Substitutions at the interface of an antibody Fv and a flagellar FlbD family protein

The starting design was an antibody Fv modelled against a flagellar FlbD family protein from Actinomycetota. Its heavy chain sat mainly on a loop near the target's N-terminus, while its light chain covered the flanking strands and a helix. All structures and binding effects were computed with a model, not measured.

Target sequence: MITVTRRNGTTFALNPDLIERVEATPDTVVTLVSGTKYVVAESVDDIVAKVCHFRAAVLTASTSPHAAPAPPVRLHSISTTTER

Starting design: VH: EVQLQESGPSLVKPSQTLSLTCSVTGDSVTSDIWSWIRKFPGNKLEYMGYISPEGSTNYHPSLKSRISITRDTSKNQYYLQLNSVTTEDTATYYCARQIGDYWGQGTSVTVSS VL: DIVLTQSPATLSVTPGDSVSLSCRASQSVYDQLHWYQQKSHESPRLLIKYAFALNSGIPSRFSGSGSGTDFTLSINSVETEDFGMYFCQQNFDQSYTFGGGTKLEIK

The predicted pose of the binder on its target:
């Protein structure tokens, strides 16, 4: 989740995976894949930076030595690669 | 370039109303959130409140009964009014845009008899 | 109100040292935490916005980290112009609360 600020100063958490596009007209408008639009106080660059930082944090957490993997389902798939 | 400048009296008597003006150039008072912040002796900052692009206001709960933030779009200015001041309102007052990417220079206000 | 607690209150260092300043929120503010520098007789200057993002014109020796309740401002190789007051501020709940500040001073 990233946080965004409405023009009236109130904040909410937004799932960045639902963002279709962000544009300045001249206000920053966040358009979701649903077609829902939010006018936000953050700049386009701020929203882009927040999304990038969120994605980087997810990647870092997935490689953390403190992350305990879920127990695997005991299914085996066999893959053979015979080409070069 | 965005510039903010505070103006108003440097001395106010107890029980009177403090009135300050922020003059904005390089941006519109209707285009963003515009804030008032003060710094007390002892380097403590207090966020006082803001006015939004739509004209709605939000105030610190401890000030809500005596604070008013307004604007004049034709002059591109916004205003602080603080009623019933006491010596505890002695501070440097700042205007700022949103999260403070631009600040005024500050104006020192003393509340004294 | 969300209370922001900054520590230490004063930090004495020699130029060239690397330092970390702490800001702790009484409840989660997510990434809505900003860092400011204020030198004597100057207005505050925004350093870091949204916990991590360097503001335009700020030297890369400044960095921010943390989320939720625990935040850190780091200065890699402190320079003489870096001495002064440092404040954190949150805008998650429209109270826009400031921390009490950390004074960075020459040893």
């Amino acid at each position: 989740m990233i946080t965004v600020t409405r023009r009236n100063g109130t904040t909410f958490a937004l799932n960045p995976d639902l963002i279709e596009r962000v544009e300045a007209t001249p206000d920053t408008v966040v358009t979701l894949v649903s077609g829902t639009k939010y006018v936000v106080a953050e700049s386009v660059d701020d929203i882009v930076a927040k999304v990038c930082h969120f994605r980087a944090a997810v990647l870092t957490a997935s490689t953390s030595p403190h992350a305990a993997p879920a127990p695997p389902v005991r299914l085996h798939s066999i893959s053979t690669t015979t080409e070069r | 370039e965005v510039q903010l400048q505070e103006s108003g009296p440097s001395l106010v008597k107890p029980s009177q109303t403090l009135s300050l003006t922020c003059s904005v150039t390089g941006d519109s008072v209707t285009s963003d959130i515009w804030s008032w912040i003060r710094k007390f002796p002892g380097n403590k900052l207090e966020y006082m409140g803001y006015i939004s692009p739509e004209g709605s206001t939000n105030y610190h709960p401890s000030l809500k009964s005596r604070i008013s933030i307004t604007r004049d779009t034709s002059k591109n200015q916004y205003y602080l009014q603080l009623n019933s001041v006491t010596t505890e309102d002695t501070a440097t007052y700042y205007c700022a845009r949103q999260i403070g990417d631009y600040w005024g220079q500050g104006t020192s206000v003393t509340v004294s008899s | 109100d969300i209370v922001l607690t900054q520590s230490p209150a004063t930090l004495s260092v020699t130029p060239g040292d690397s330092v970390s300043l702490s800001c702790r929120a009484s409840q989660s503010v997510y990434d809505q935490l900003h860092w400011y520098q204020q030198k004597s007789h100057e207005s505050p200057r925004l350093l870091i916005k949204y916990a991590f993002a360097l503001n335009s014109g700020i030297p890369s020796r400044f960095s921010g980290s943390g989320s939720g309740t625990d935040f850190t401002l780091s200065i890699n190789s402190v320079e003489t112009e870096d001495f002064g007051m440092y404040f954190c501020q949150q805008n998650f709940d429209q109270s826009y609360t400031f921390g009490g500040g950390t004074k960075l001073e020459i040893k």

Numbering is sequential along each chain, and antibody residues are marked heavy or light. Heavy Y50, S52, P53 and E54 met the target loop from R7 to G9. Light Y30, D31 and Q32 gathered around target T3, and light F92 and Q94 ran along target G9 to T11. On the helix, light K49 and D31 formed salt bridges with target D46 and K50 respectively, beside the rings of light Y50 and F52. Each mutant was compared with the template, the best design up to that point, and was carried forward only where stated.

Light Y96N replaced a tyrosine that only grazed target G9. The substitution was predicted to be neutral. The asparagine made no stable contact, and although several contacts shifted elsewhere, the ring appeared to have contributed little.

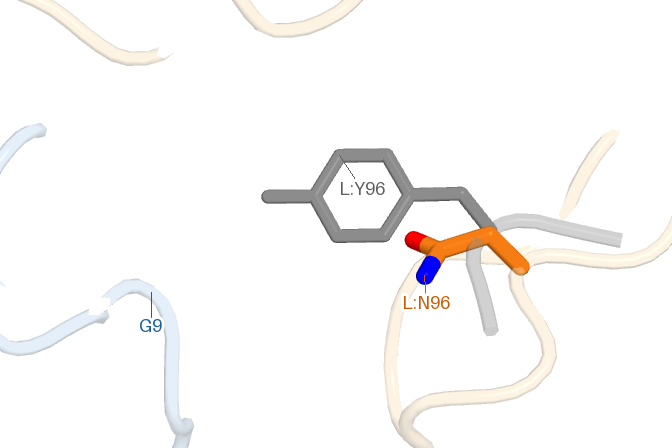
Light Y96N beside target G9, with the old side chain in gray, the new one in orange and the target in blue. Throughout, dashed lines are the polar contacts of just the one model drawn; the text goes by what most predictions agree on, which may be fewer bonds.

Light D31N/F52Q/Q94H changed the aspartate bonded to target T3 and K50, the ring lying on target A49, K50 and H53, and the glutamine contacting target G9 and T10. Predicted binding was greatly reduced. The mutant could not be placed reliably on the target. Loss of charge pairing and helix packing was a plausible cause, but the three effects could not be separated.

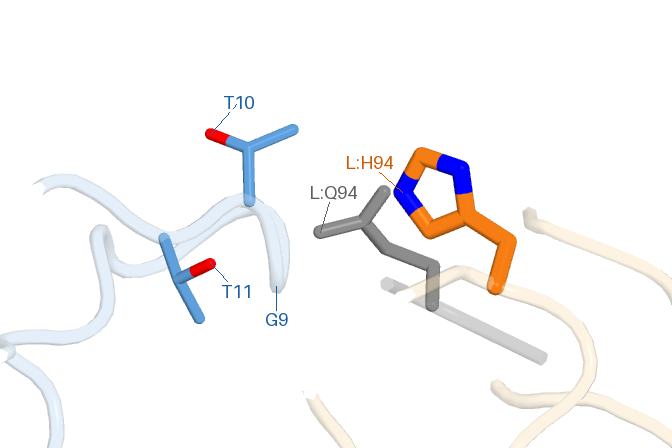
Light Q94H, laid onto the template's pose, with target G9, T10 and T11.

Light Y50F removed the hydroxyl from a ring resting against target E42, D46 and K50. Predicted binding was unchanged. Phenylalanine kept the same neighbours, suggesting that the ring did the useful work here.

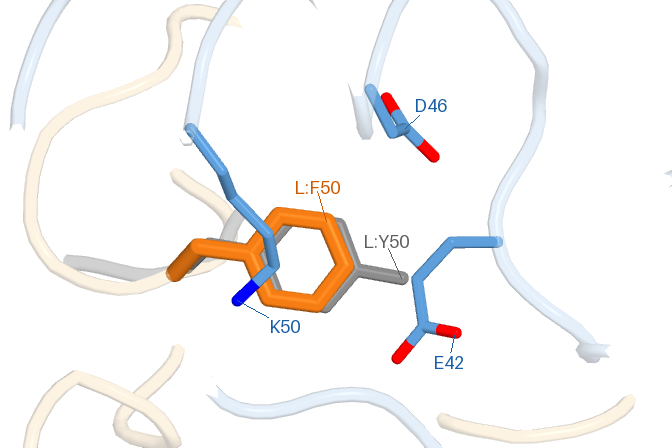
Light Y50F with target E42, D46 and K50.

Heavy I33S put a small polar residue in place of an isoleucine in marginal contact with target R6 to G9. The mutant scored far below the template and had no dependable pose. Such slight contacts did not explain the loss, although the isoleucine may have supported the surrounding antibody loops.

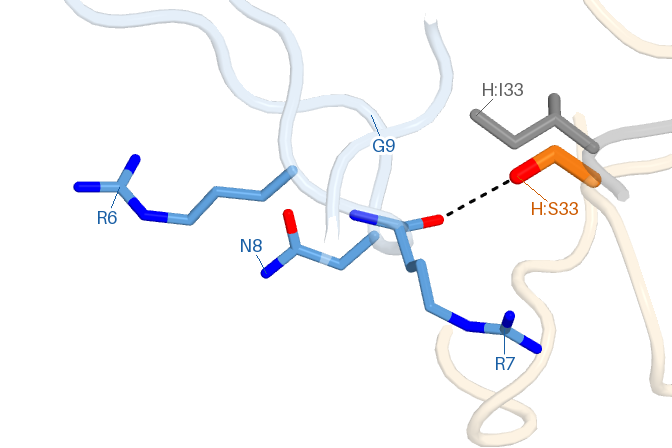
Heavy I33S with target R6, R7, N8 and G9.

Light A53I enlarged a CDR-L2 residue that had no consistent contact with the target. It was predicted to be beneficial, and the mutant became the template. Isoleucine reached D46 and A49 on the target helix, probably covering surface that alanine was too short to bury. The gain came despite the loss of the salt bridges from heavy E54 to target R7 and from light D31 to target K50.

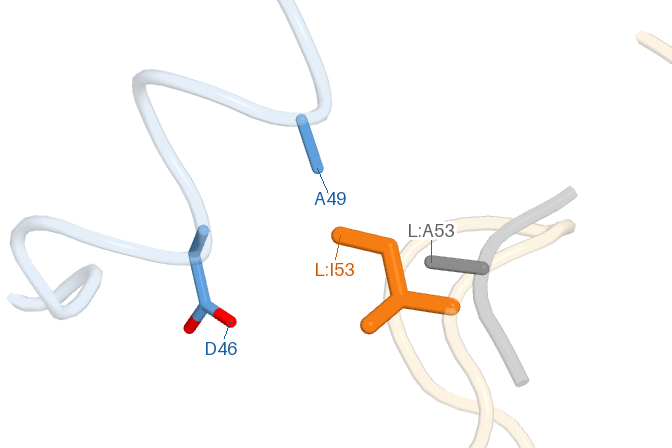
Light A53I with target D46 and A49.

Light Y30S shortened a CDR-L1 side chain that lay against target T3. This mutant outperformed the template in silico and replaced it. The serine hydrogen-bonded to target T3, and light F92 now packed against the same threonine. Target K50 regained its salt bridge with light D31 and acquired a hydrogen bond with light Q32. Removing the bulky ring may have let the light chain settle closer to this polar surface.

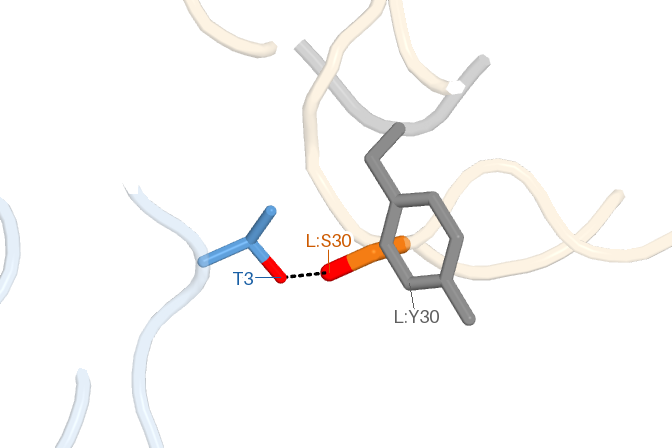
Light Y30S with target T3.

Heavy I33R was combined with light D31Y/F52Y. In the template, the isoleucine touched target R7, the aspartate paired with target K50 and the phenylalanine lay along the helix. The combination was predicted to be strongly deleterious. Heavy R33 contacted target G9, light Y31 traded the salt bridge for contact with target H53, and light Y52 no longer reached target A49. Target K50 also lost its bond to light Q32, so leaving that lysine without its polar partners was one possible cause.

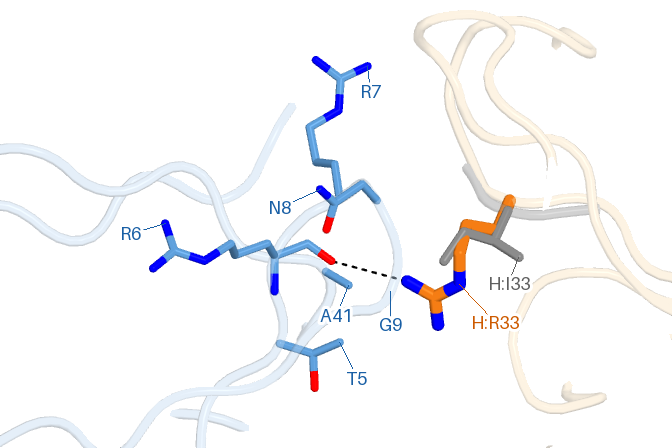
Heavy I33R with target T5 to G9 and A41, the template laid onto the mutant's pose.

Light Q32M replaced a glutamine that touched target T3 and hydrogen-bonded to target T5 and K50. The mutant scored about level with the template. Methionine kept only the packing on T3, and heavy T30 and I33 lost contact with target R7. The amide's hydrogen bonds seemed dispensable, perhaps because they barely repaid the cost of displacing water.

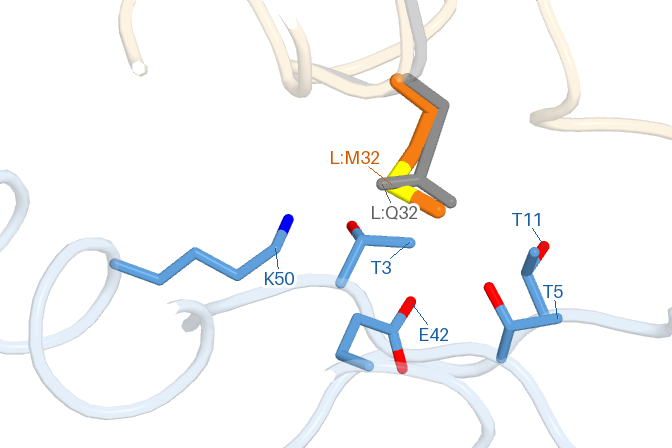
Light Q32M with target T3, T5, T11, E42 and K50.

Heavy E54D with light D31W/F52K shortened a glutamate at the fringe of target R7 and N8, and replaced both the acidic partner of target K50 and the ring on the helix. Predicted binding was sharply reduced, and no reliable arrangement of the complex emerged. Removing an acid while adding a lysine near target K50 may have been electrostatically unfavourable, though neither change was isolated here.

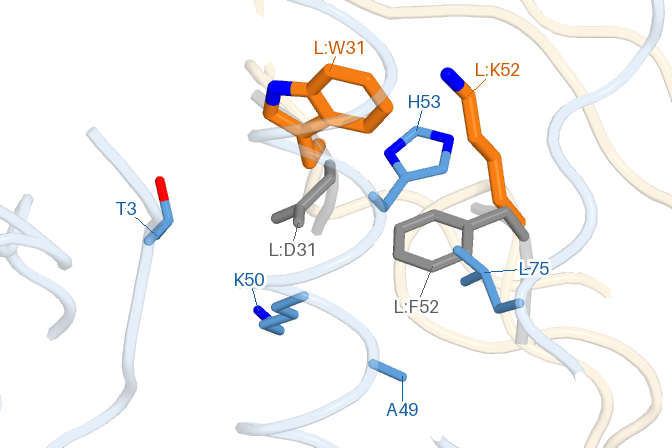
Light D31W/F52K, laid onto the template's pose, with target T3, A49, K50 and H53.

Heavy E54Y with light D31N/F52L altered the same residues, the first near the target loop and the other two on target K50 and its helix. This mutant also underperformed by a wide margin in silico. Its placement was too uncertain for contacts to be assigned. Asparagine preserved size and leucine preserved hydrophobicity, so the missing charge or ring could have mattered, as could the bulk of the new tyrosine.

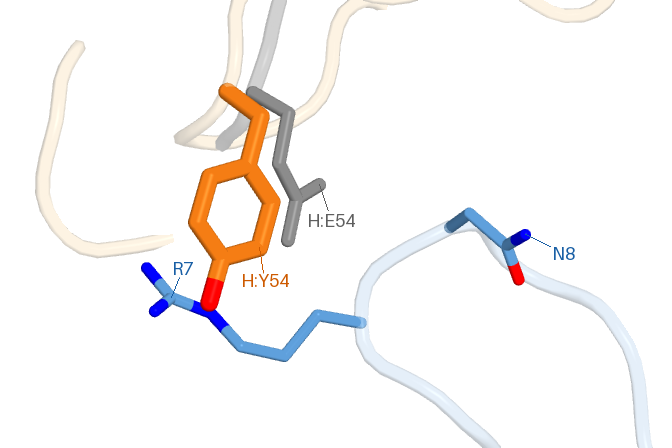
Heavy E54Y, laid onto the template's pose, with target R7 and N8.

Light F52V/I53F/F92H changed two residues covering the target helix between D46 and H53, along with a phenylalanine that touched target T3 and bonded through its backbone to target T11. Predicted binding was reduced. Light F53 took over the contacts with target A49, K50 and H53 but did not reach D46, while light V52 retained only H53. Light H92 scarcely met target T11, which bonded to light D93 instead. Moving the ring along by one position may have fitted the helix less well, but the lost packing on T3 was another candidate.

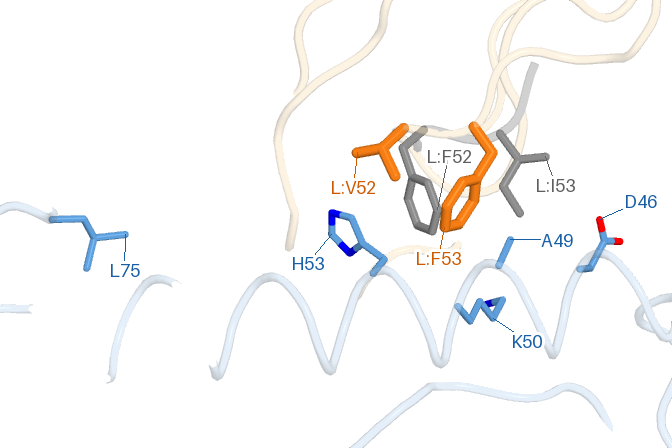
Light F52V/I53F with target D46, A49, K50 and H53.

Heavy I33D/P53D/Q98F replaced two nonpolar residues resting on target R7 and a glutamine that brushed target A41 and E42. The mutant scored below the template. Both aspartates formed salt bridges with R7 and the phenylalanine packed against A41, but heavy D53 also lay near the like charge of target D27. That repulsion, the cost of desolvating two acids or the loss of the proline may have outweighed the new pairings.

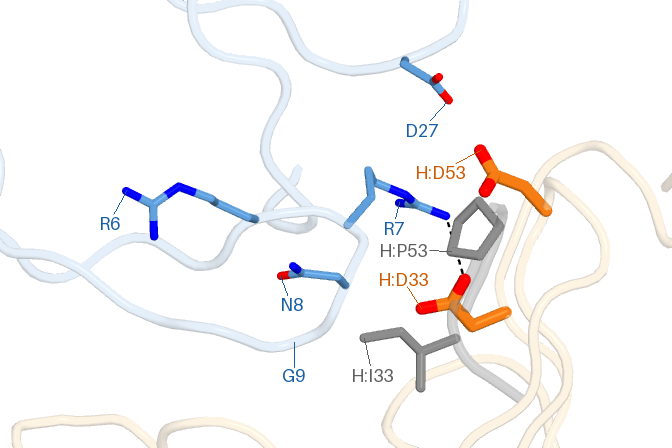
Heavy I33D/P53D with target R6 to G9 and D27.

Heavy S56N altered a CDR-H2 serine at the edge of target N8. Its predicted effect was neutral. The asparagine found no lasting partner on the target, as would be expected of a peripheral position.

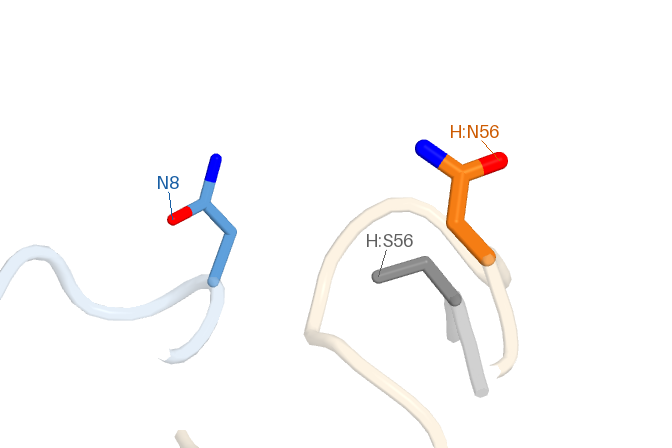
Heavy S56N with target N8.

Heavy N58H was introduced with light Q32M/Y96R. The asparagine had no regular target contact, the glutamine met target T3, T5 and K50, and the tyrosine skimmed target G9. Predicted binding was improved, and all three substitutions entered the template. Heavy H58 still made no stable contact, light M32 rested on T3, and light R96 only approached T5 and G9, while heavy Y50 gained packing on G9. These contacts did not clearly explain the gain. Since light Q32M alone had been neutral, the benefit probably required at least one of the other two.

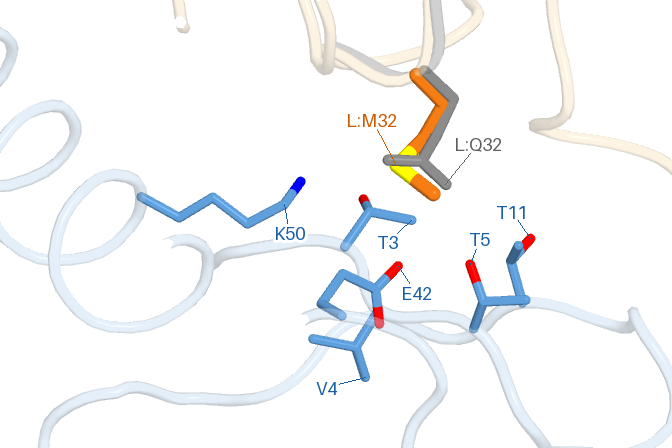
Light Q32M within the triple mutant, with target T3, T5, T11 and K50.

Light F92R replaced the CDR-L3 residue whose ring touched target T3 and whose backbone bonded to target T11. Predicted binding was essentially unchanged. Arginine kept the backbone bond and added a side-chain hydrogen bond to T11, which may have offset the lost packing.

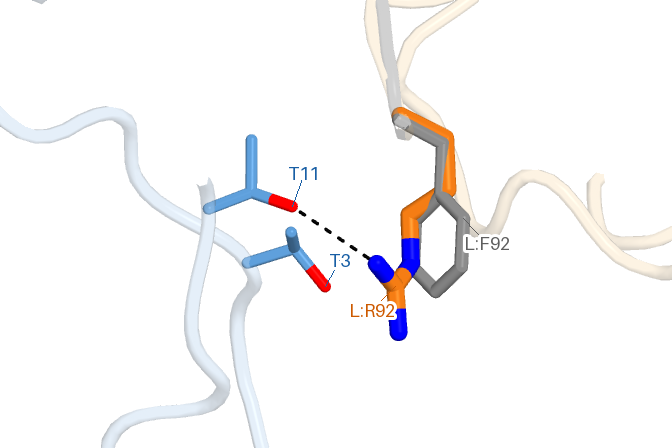
Light F92R with target T3 and T11.

Light D31L exchanged the salt-bridge partner of target K50 for a hydrophobic residue of similar shape. The substitution was predicted to be severely deleterious, leaving no trustworthy pose. Leucine could neither balance the lysine's charge nor hydrogen-bond to it. A need for the acid would also fit the large losses in the combinations carrying asparagine, tyrosine or tryptophan here. However, the light A53I mutant had improved while losing the bridge, so the nearby charge may have mattered more than an exact pairing.

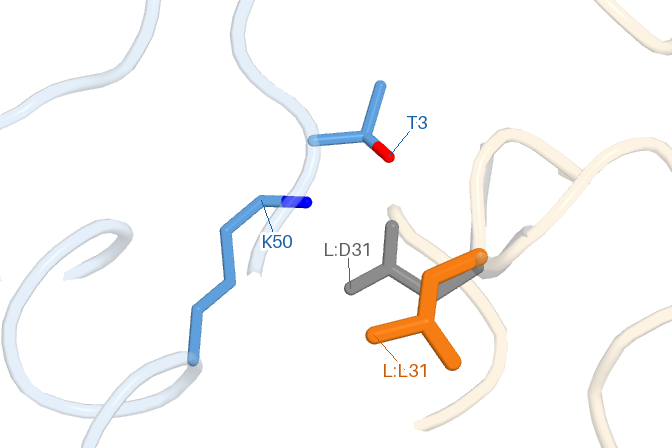
Light D31L, laid onto the template's pose, with target T3 and K50.

Heavy P53R replaced the CDR-H2 proline lying against target R7. The mutant scored far below the template. The arginine still touched R7 and gained a salt bridge with target D27, so the contacts alone did not account for the result. Because the mutant carrying aspartate here had also underperformed, the proline may have been needed to shape the loop.

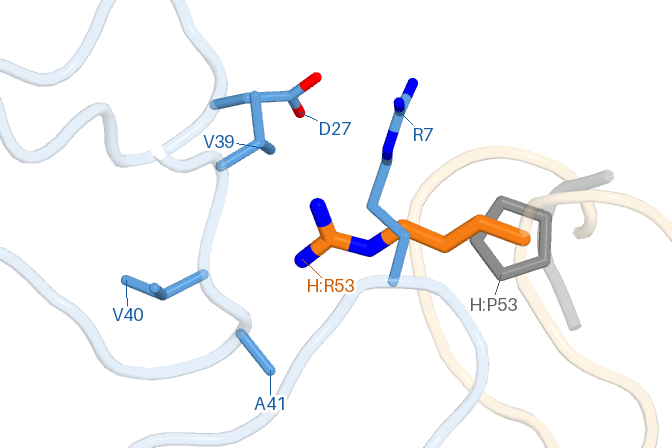
Heavy P53R with target R7, D27 and V39 to A41.

The best design carried heavy N58H and light Y30S/Q32M/A53I/Y96R. It far outperformed the starting design in silico, and its interface was predicted with confidence.

Final design: VH: EVQLQESGPSLVKPSQTLSLTCSVTGDSVTSDIWSWIRKFPGNKLEYMGYISPEGSTHYHPSLKSRISITRDTSKNQYYLQLNSVTTEDTATYYCARQIGDYWGQGTSVTVSS VL: DIVLTQSPATLSVTPGDSVSLSCRASQSVSDMLHWYQQKSHESPRLLIKYAFILNSGIPSRFSGSGSGTDFTLSINSVETEDFGMYFCQQNFDQSRTFGGGTKLEIK

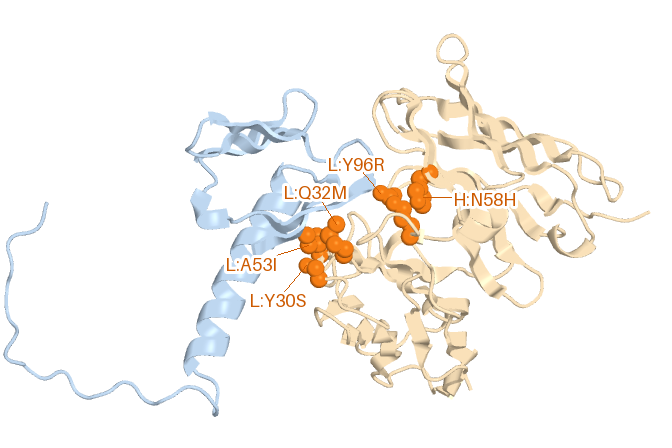
The final complex, with the target in pale blue, the antibody in pale orange and the side chains that differ from the start as orange spheres.

On the target helix, the predictions favoured charge pairing beside hydrophobic cover: aspartate at light 31 facing target K50, tyrosine or phenylalanine at light 50, and isoleucine at light 53 over target D46 and A49. Light F52 completed that patch, although it was changed only in combinations, and light K49 paired with target D46 but was never varied. On the strands, serine suited target T3 better than tyrosine at light 30, while light 32 accepted glutamine or methionine and light 92 accepted phenylalanine or arginine, both keeping the backbone bond to target T11. The target loop from R7 to G9 was held by heavy Y50, S52, P53 and E54, and predicted binding was best with heavy I33 and P53 intact. Heavy H58 and light R96 were supported only as part of their combination. The changes to avoid were removing the acid at light 31, shrinking heavy I33 to serine, and placing charges at heavy 33 or 53, even where they formed new salt bridges in the model.